The surface covered by this binder was mostly helical: a hydrophobic stretch, bordered by charged side chains, on a DNA-binding transcriptional regulator of the ArsR family from Actinomycetes.

This was the target: MGTVASLDGCADPAAHPEKVRLATENAPGAEELSRVSAIFKLLGDPTRTRLLYALLEAGELCVCDLAAATGTAEATVSQSLRMLRASAVVSGRREGRNVFYRLSDSHVRLLLDVTREHITHHAAAEPQPGAAR

And this was the starting design, a 90-residue minibinder: SSRRLRIAKDALEVLEDMEKALEGSKESEEKKKERKKLKRKLKKFIKKLEKEEEEGEEEETEEDKKILKEIVKYFMENLILYLIFFFRNQ

Structure prediction before any mutation:
Amino acid sequence: MGTVASLDGCADPAAHPEKVRLATENAPGAEELSRVSAIFKLLGDPTRTRLLYALLEAGELCVCDLAAATGTAEATVSQSLRMLRASAVVSGRREGRNVFYRLSDSHVRLLLDVTREHITHHAAAEPQPGAAR
Amino acid sequence: SSRRLRIAKDALEVLEDMEKALEGSKESEEKKKERKKLKRKLKKFIKKLEKEEEEGEEEETEEDKKILKEIVKYFMENLILYLIFFFRNQ
Repeated sequence: MGTVASLDGCADPAAHPEKVRLATENAPGAEELSRVSAIFKLLGDPTRTRLLYALLEAGELCVCDLAAATGTAEATVSQSLRMLRASAVVSGRREGRNVFYRLSDSHVRLLLDVTREHITHHAAAEPQPGAAR
Repeated sequence: SSRRLRIAKDALEVLEDMEKALEGSKESEEKKKERKKLKRKLKKFIKKLEKEEEEGEEEETEEDKKILKEIVKYFMENLILYLIFFFRNQ
């Protein structure tokens, strides 16, 4: 009893080798996964999400209009836009002393629209068990 | 209606971008067929919505809901591929 081996008792390192193979073969590459993860991280913030939907509906807004539309401090809006611009989710256009922001392209707009439609139509299409008495 | 029109137009544009990016790839004929079928439905839907907007009619029909559901289903099922093209545009 002098040597302590693993005591977990796992007799089989992979329970279903064929499922493990399928998961491995179809896994995204490391670069693809990093890109996908970065998108979800950007969208996982309520403040950034609120700004994105404001841009979706308005088309183009400056920082002060975004702040007014979302009830978010201008400093916070500016910081969020810097992050979103760095990830190519929004683009900025200078016009005089103002920068006007918009969603970068149809891919960004469609992601926001599809997500919202999925949530809204799923909830609206589900029958309510207690509605009929 | 302007929201449904935006969704349909953007979906069509994204499908066309995906088609160009996948040109010459080893994509199955079944996947190509699915994409082409959705494109045809989107073009019809866009024309319908543009006509309704000009005539001032804004009522969402059950057919409209089905098409929107098909759009959502397609892009959710192809989410990884869609997100990869998200970055390739810039």

The binder's first helix lay along target S106, R109, L110 and D113, while its third laid hydrophobic side chains across target V36, I39, F40, L111 and V114. Each mutant was compared with the best design so far, which I'll call the baseline. All the structures and outcomes were computed, not measured.

The first mutant combined L79F and Y82H, and the predicted verdict on binding was no change. In the third helix, F79 kept target F40 and reached L111. H82 kept the tyrosine's hydrogen bond to the backbone of target H107, lost the one to L111, and added packing on L110. Gains and losses may have cancelled.

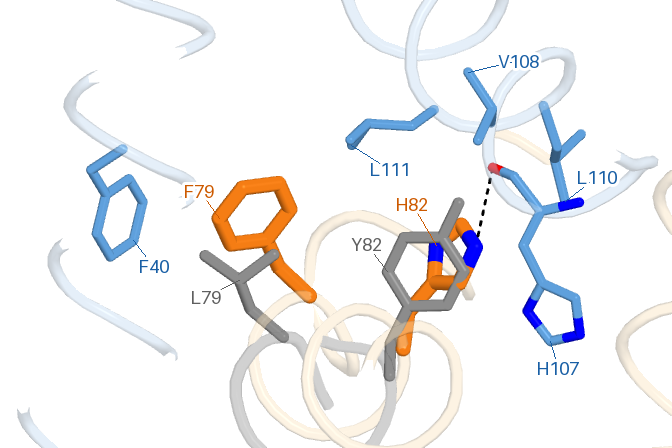
Y82H and L79F by target F40, H107 and L111, with old side chains gray, new ones orange and target residues blue. Here and below, any dashes link polar atoms that lie close in one sampled model; the description keeps to bonds found in a majority of the models.

R6H with I7V was modelled as a worse binder. In the first helix, R6 had formed salt bridges with target E57 and D113; the shorter histidine met R109 instead. V7 kept target D113 but no longer reached E117. The lost charge pairing was a likely cause, though either mutation could have contributed.

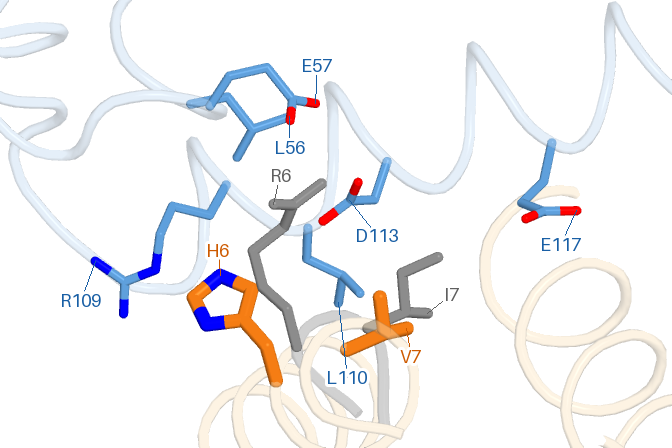
R6H and I7V near target E57, R109, D113 and E117.

With E13D and F75Y, predicted affinity held. D13 still rested on target S106 and added a hydrogen bond to it, while Y75 extended the ring's contact from target L110 to V114. Both kept their chemical character, and the extra contacts brought no evident benefit.

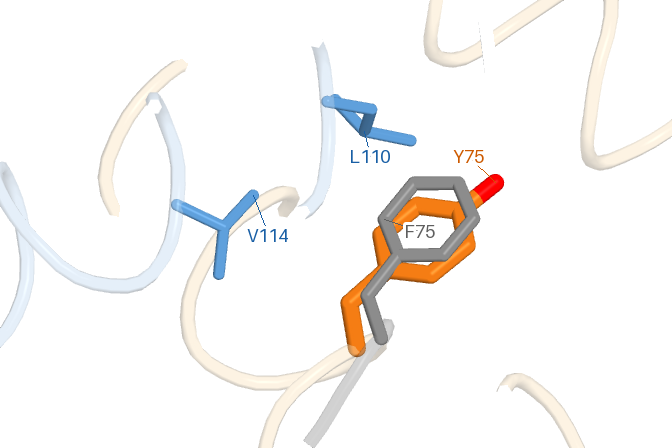
F75Y beside target L110 and V114.

The pair D10E and V72R fell far below the baseline in predicted binding. D10 had formed a salt bridge with target R109, and V72 had sat against target V114 and H118. The mutant could not be placed reliably on the target, so there were no new contacts to explain the drop.

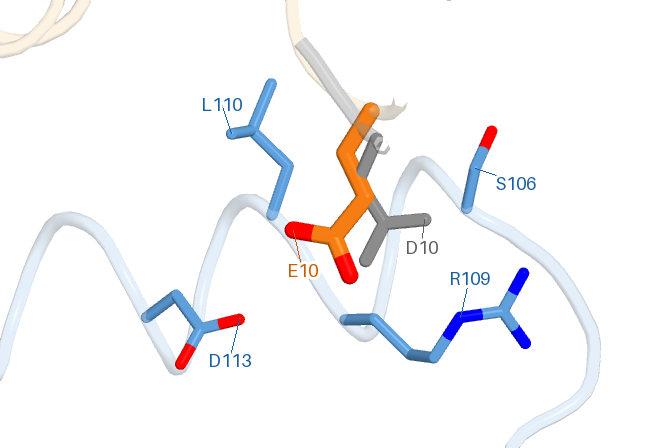
D10E with target S106, R109, L110 and D113.

Judged against the baseline, L79Q with F86M left computed binding about the same. Q79 still leaned on target F40. Near the end of the third helix, M86 gave up target I39 and V89, kept H107 and V108, and picked up L111. A flexible, nonpolar methionine could apparently stand in for the ring.

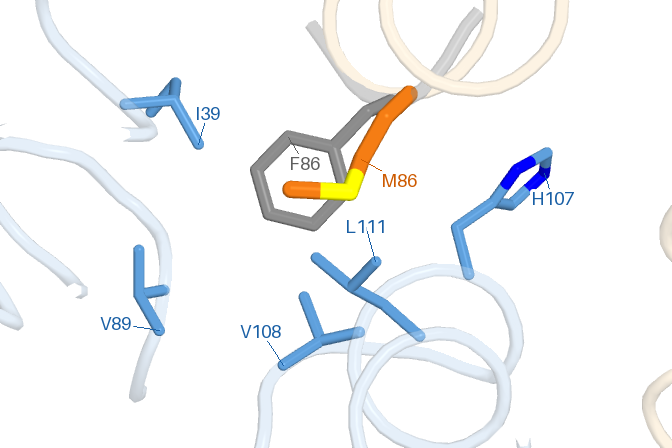
F86M among target I39, V89, H107, V108 and L111.

For L68N with L83Y, the verdict was weaker predicted binding. Position 68, previously without a steady partner, gained a hydrogen bond to target E117. But where L83 had touched both target V36 and F40, tyrosine kept only F40. Perhaps its larger, polar-tipped ring fitted that hydrophobic patch poorly.

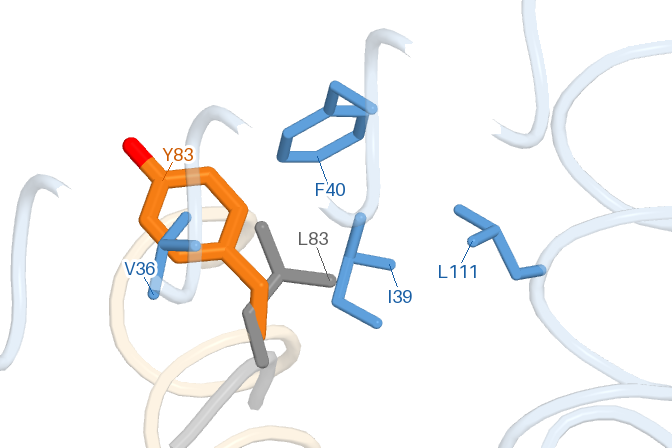
L83Y by target V36, I39 and F40.

D17N with Y82H came out as a probably neutral change. D17 had rested against target H107, which the asparagine only grazed. H82 again traded the backbone hydrogen bond to target L111 for packing on L110, suggesting that this bond was dispensable.

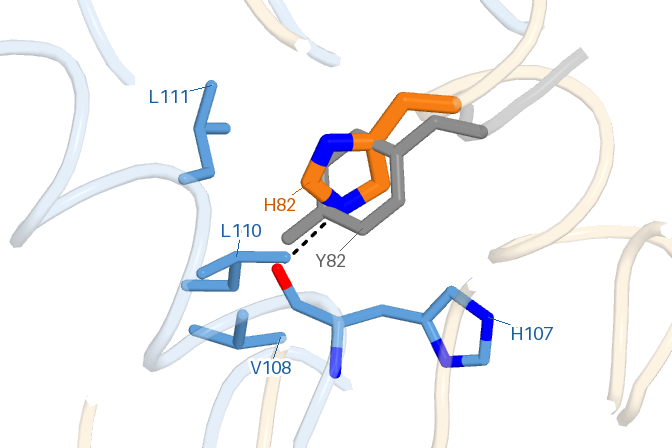
Y82H next to target H107, L110 and L111.

As a result of F75M and F86R, predicted affinity fell sharply. M75 kept target L110 and added V114. R86 formed a salt bridge with target D105, but abandoned I39, V89 and V108. I would infer that a charge pair was poor compensation for that hydrophobic packing, although the two mutations were not separated.

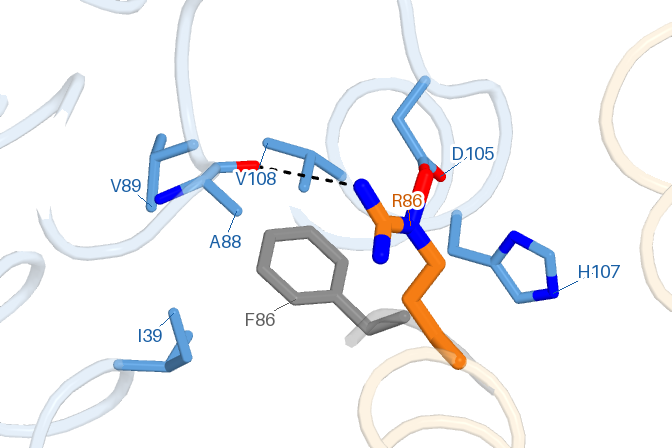
F86R amid target I39, V89, D105, H107 and V108.

The pair F85L and F87I outperformed the baseline in predicted binding. Position 85 only brushed target H107, before and after. I87 kept the phenylalanine's contacts with target R35 and I39 and added V36, so the compact, branched side chain may have fitted that helix better. Elsewhere, binder D17 gained a hydrogen bond to target H107, and binder M76 reached target H118. Both mutations were carried into the new baseline.

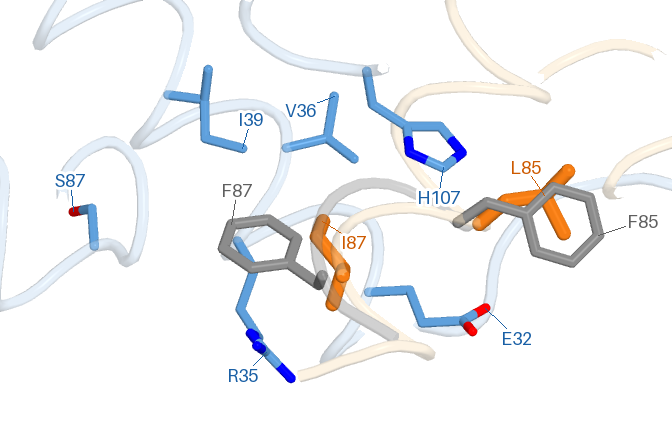
F87I and F85L with target R35, V36, I39 and H107.

Judged against that baseline, F86Y with R88L greatly diminished modelled binding. Y86 kept the ring's packing and added a hydrogen bond to the backbone of target A88, but L88 lost the arginine's salt bridge to target E32. Binder L79 and L83 also came off target F40 and V36, respectively. Either the lost bridge or the loosened packing could have mattered.

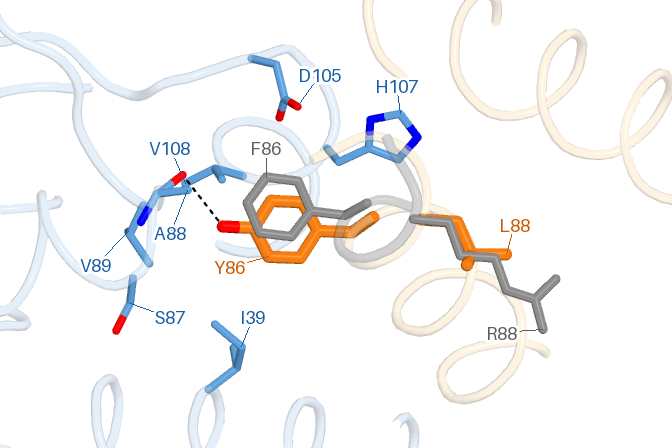
F86Y and R88L near target I39, A88, D105 and H107.

For L79P with F86I, the prediction was that binding worsened. Proline lost the leucine's contact with target F40 and, lacking a backbone amide hydrogen, may have disturbed the helix. I86 touched target H107 and L111 but let go of I39, D105 and V108.

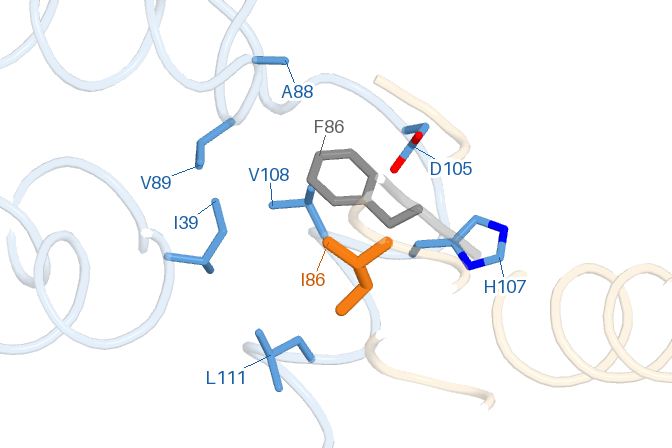
F86I among target I39, D105, H107, V108 and L111.

K65R with Y82L was modelled as a better binder. Neither lysine nor arginine at 65 made lasting contact with the target. L82 packed against target H107 and L111, as tyrosine had, but without the hydrogen bond to the L111 backbone. That pointed to leucine as the better nonpolar fit, though an indirect effect of R65 remained possible. Both mutations joined the baseline.

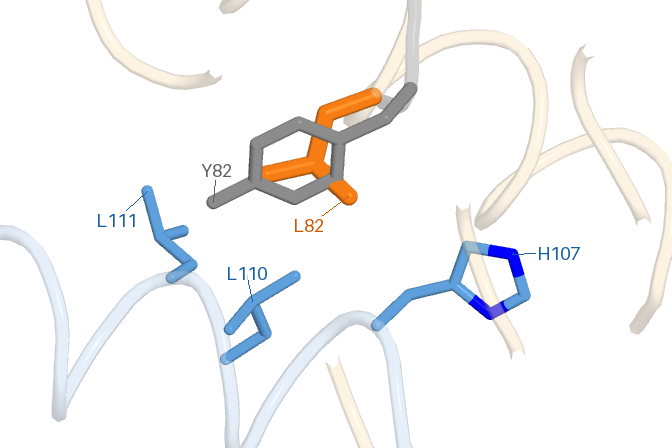
Y82L beside target H107, L110 and L111.

As a result of D10T and L82Y, expected affinity dropped steeply. Threonine stayed against target S106 and L110 but, being uncharged, lost the salt bridge to R109. Returning to tyrosine at 82 brought hydrogen bonds to the backbone of target H107 and L111, yet these did not rescue the mutant.

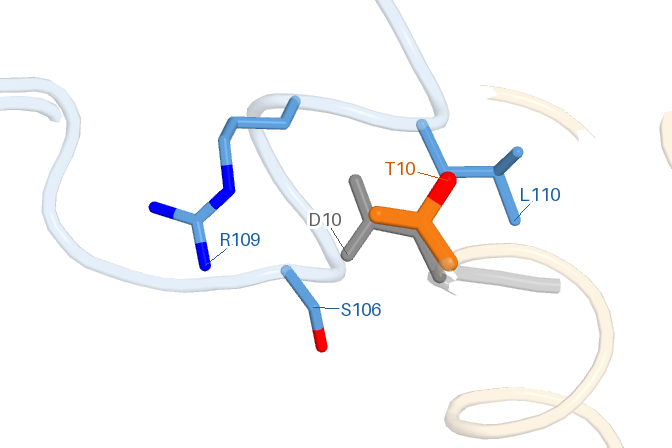
D10T by target S106, R109 and L110.

The pair E13D and F75L underperformed the baseline in computed binding. D13 kept its hydrogen bond to target S106 but lost the packing there. L75 touched target L110 and V114, just as phenylalanine had. Since E13D had been tolerated alongside F75Y, the missing aromatic ring was a plausible cause, though the contacts did not settle it.

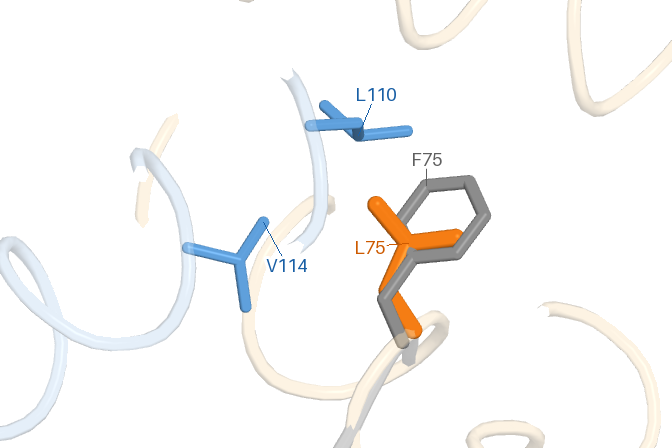
F75L next to target L110 and V114.

Judged against the baseline, D10T with I84Q weakened predicted binding. Position 84 moved from target P28 to a hydrogen bond with E32. T10 again lost target R109, and binder L83 slipped off target V36. A second setback involving D10T strengthened the case for that salt bridge, without isolating it.

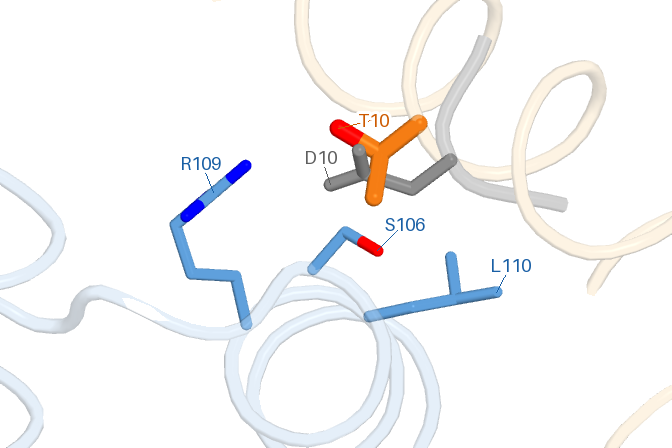
D10T with target S106, R109 and L110.

For L82Y with F86I, the verdict was much weaker predicted binding. Y82 again added hydrogen bonds to the target backbone, but I86 lost target A88, V89, D105 and V108, touching only H107 and L111. Binder L79 and I80 both left target F40. New hydrogen bonds from the binder's tail apparently could not replace that packing.

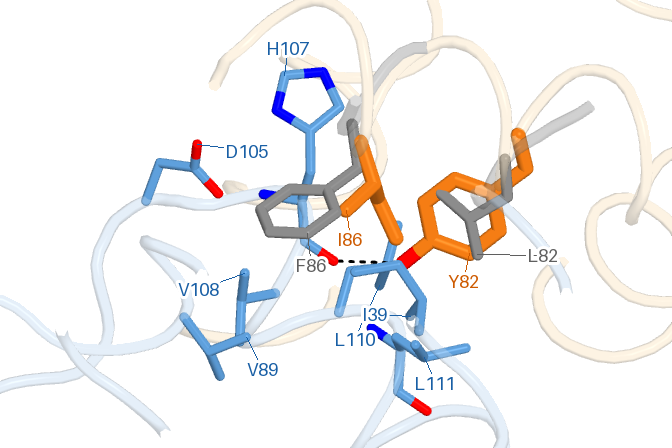
F86I and L82Y amid target V89, D105, H107, V108 and L111.

The best design overall thus carried K65R, Y82L, F85L and F87I. Its interface was confidently modelled, and it was predicted to bind far better than the start.

This was its sequence: SSRRLRIAKDALEVLEDMEKALEGSKESEEKKKERKKLKRKLKKFIKKLEKEEEEGEEEETEEDRKILKEIVKYFMENLILLLILFIRNQ

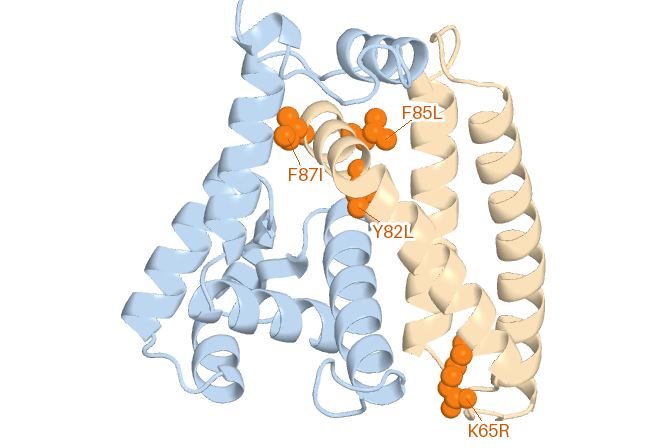
The final complex, with the target pale blue, the binder pale orange and the side chains changed from the start as orange spheres.

So what did this target want? Because mutations came in pairs, the lessons for single positions were inferences. On the binder's first helix, the predictions favored complementary charges: arginine at 6 for target E57 and D113, and aspartate at 10 for target R109.

On the third helix, they favored well-fitted hydrophobic side chains: valine at 72 and an aromatic ring at 75 by target V114, leucine at 82 on target H107 and L111, leucine at 83 on target V36 and F40, and isoleucine at 87 on target V36 and I39. Phenylalanine suited 86, with methionine tolerated, and arginine at 88 supplied a partner for target E32.

The predictions went against designs that broke those salt bridges, put proline in the third helix, or placed arginine, tyrosine or isoleucine at 86. Above all, they favored keeping hydrophobic packing and charge pairs over collecting extra hydrogen bonds.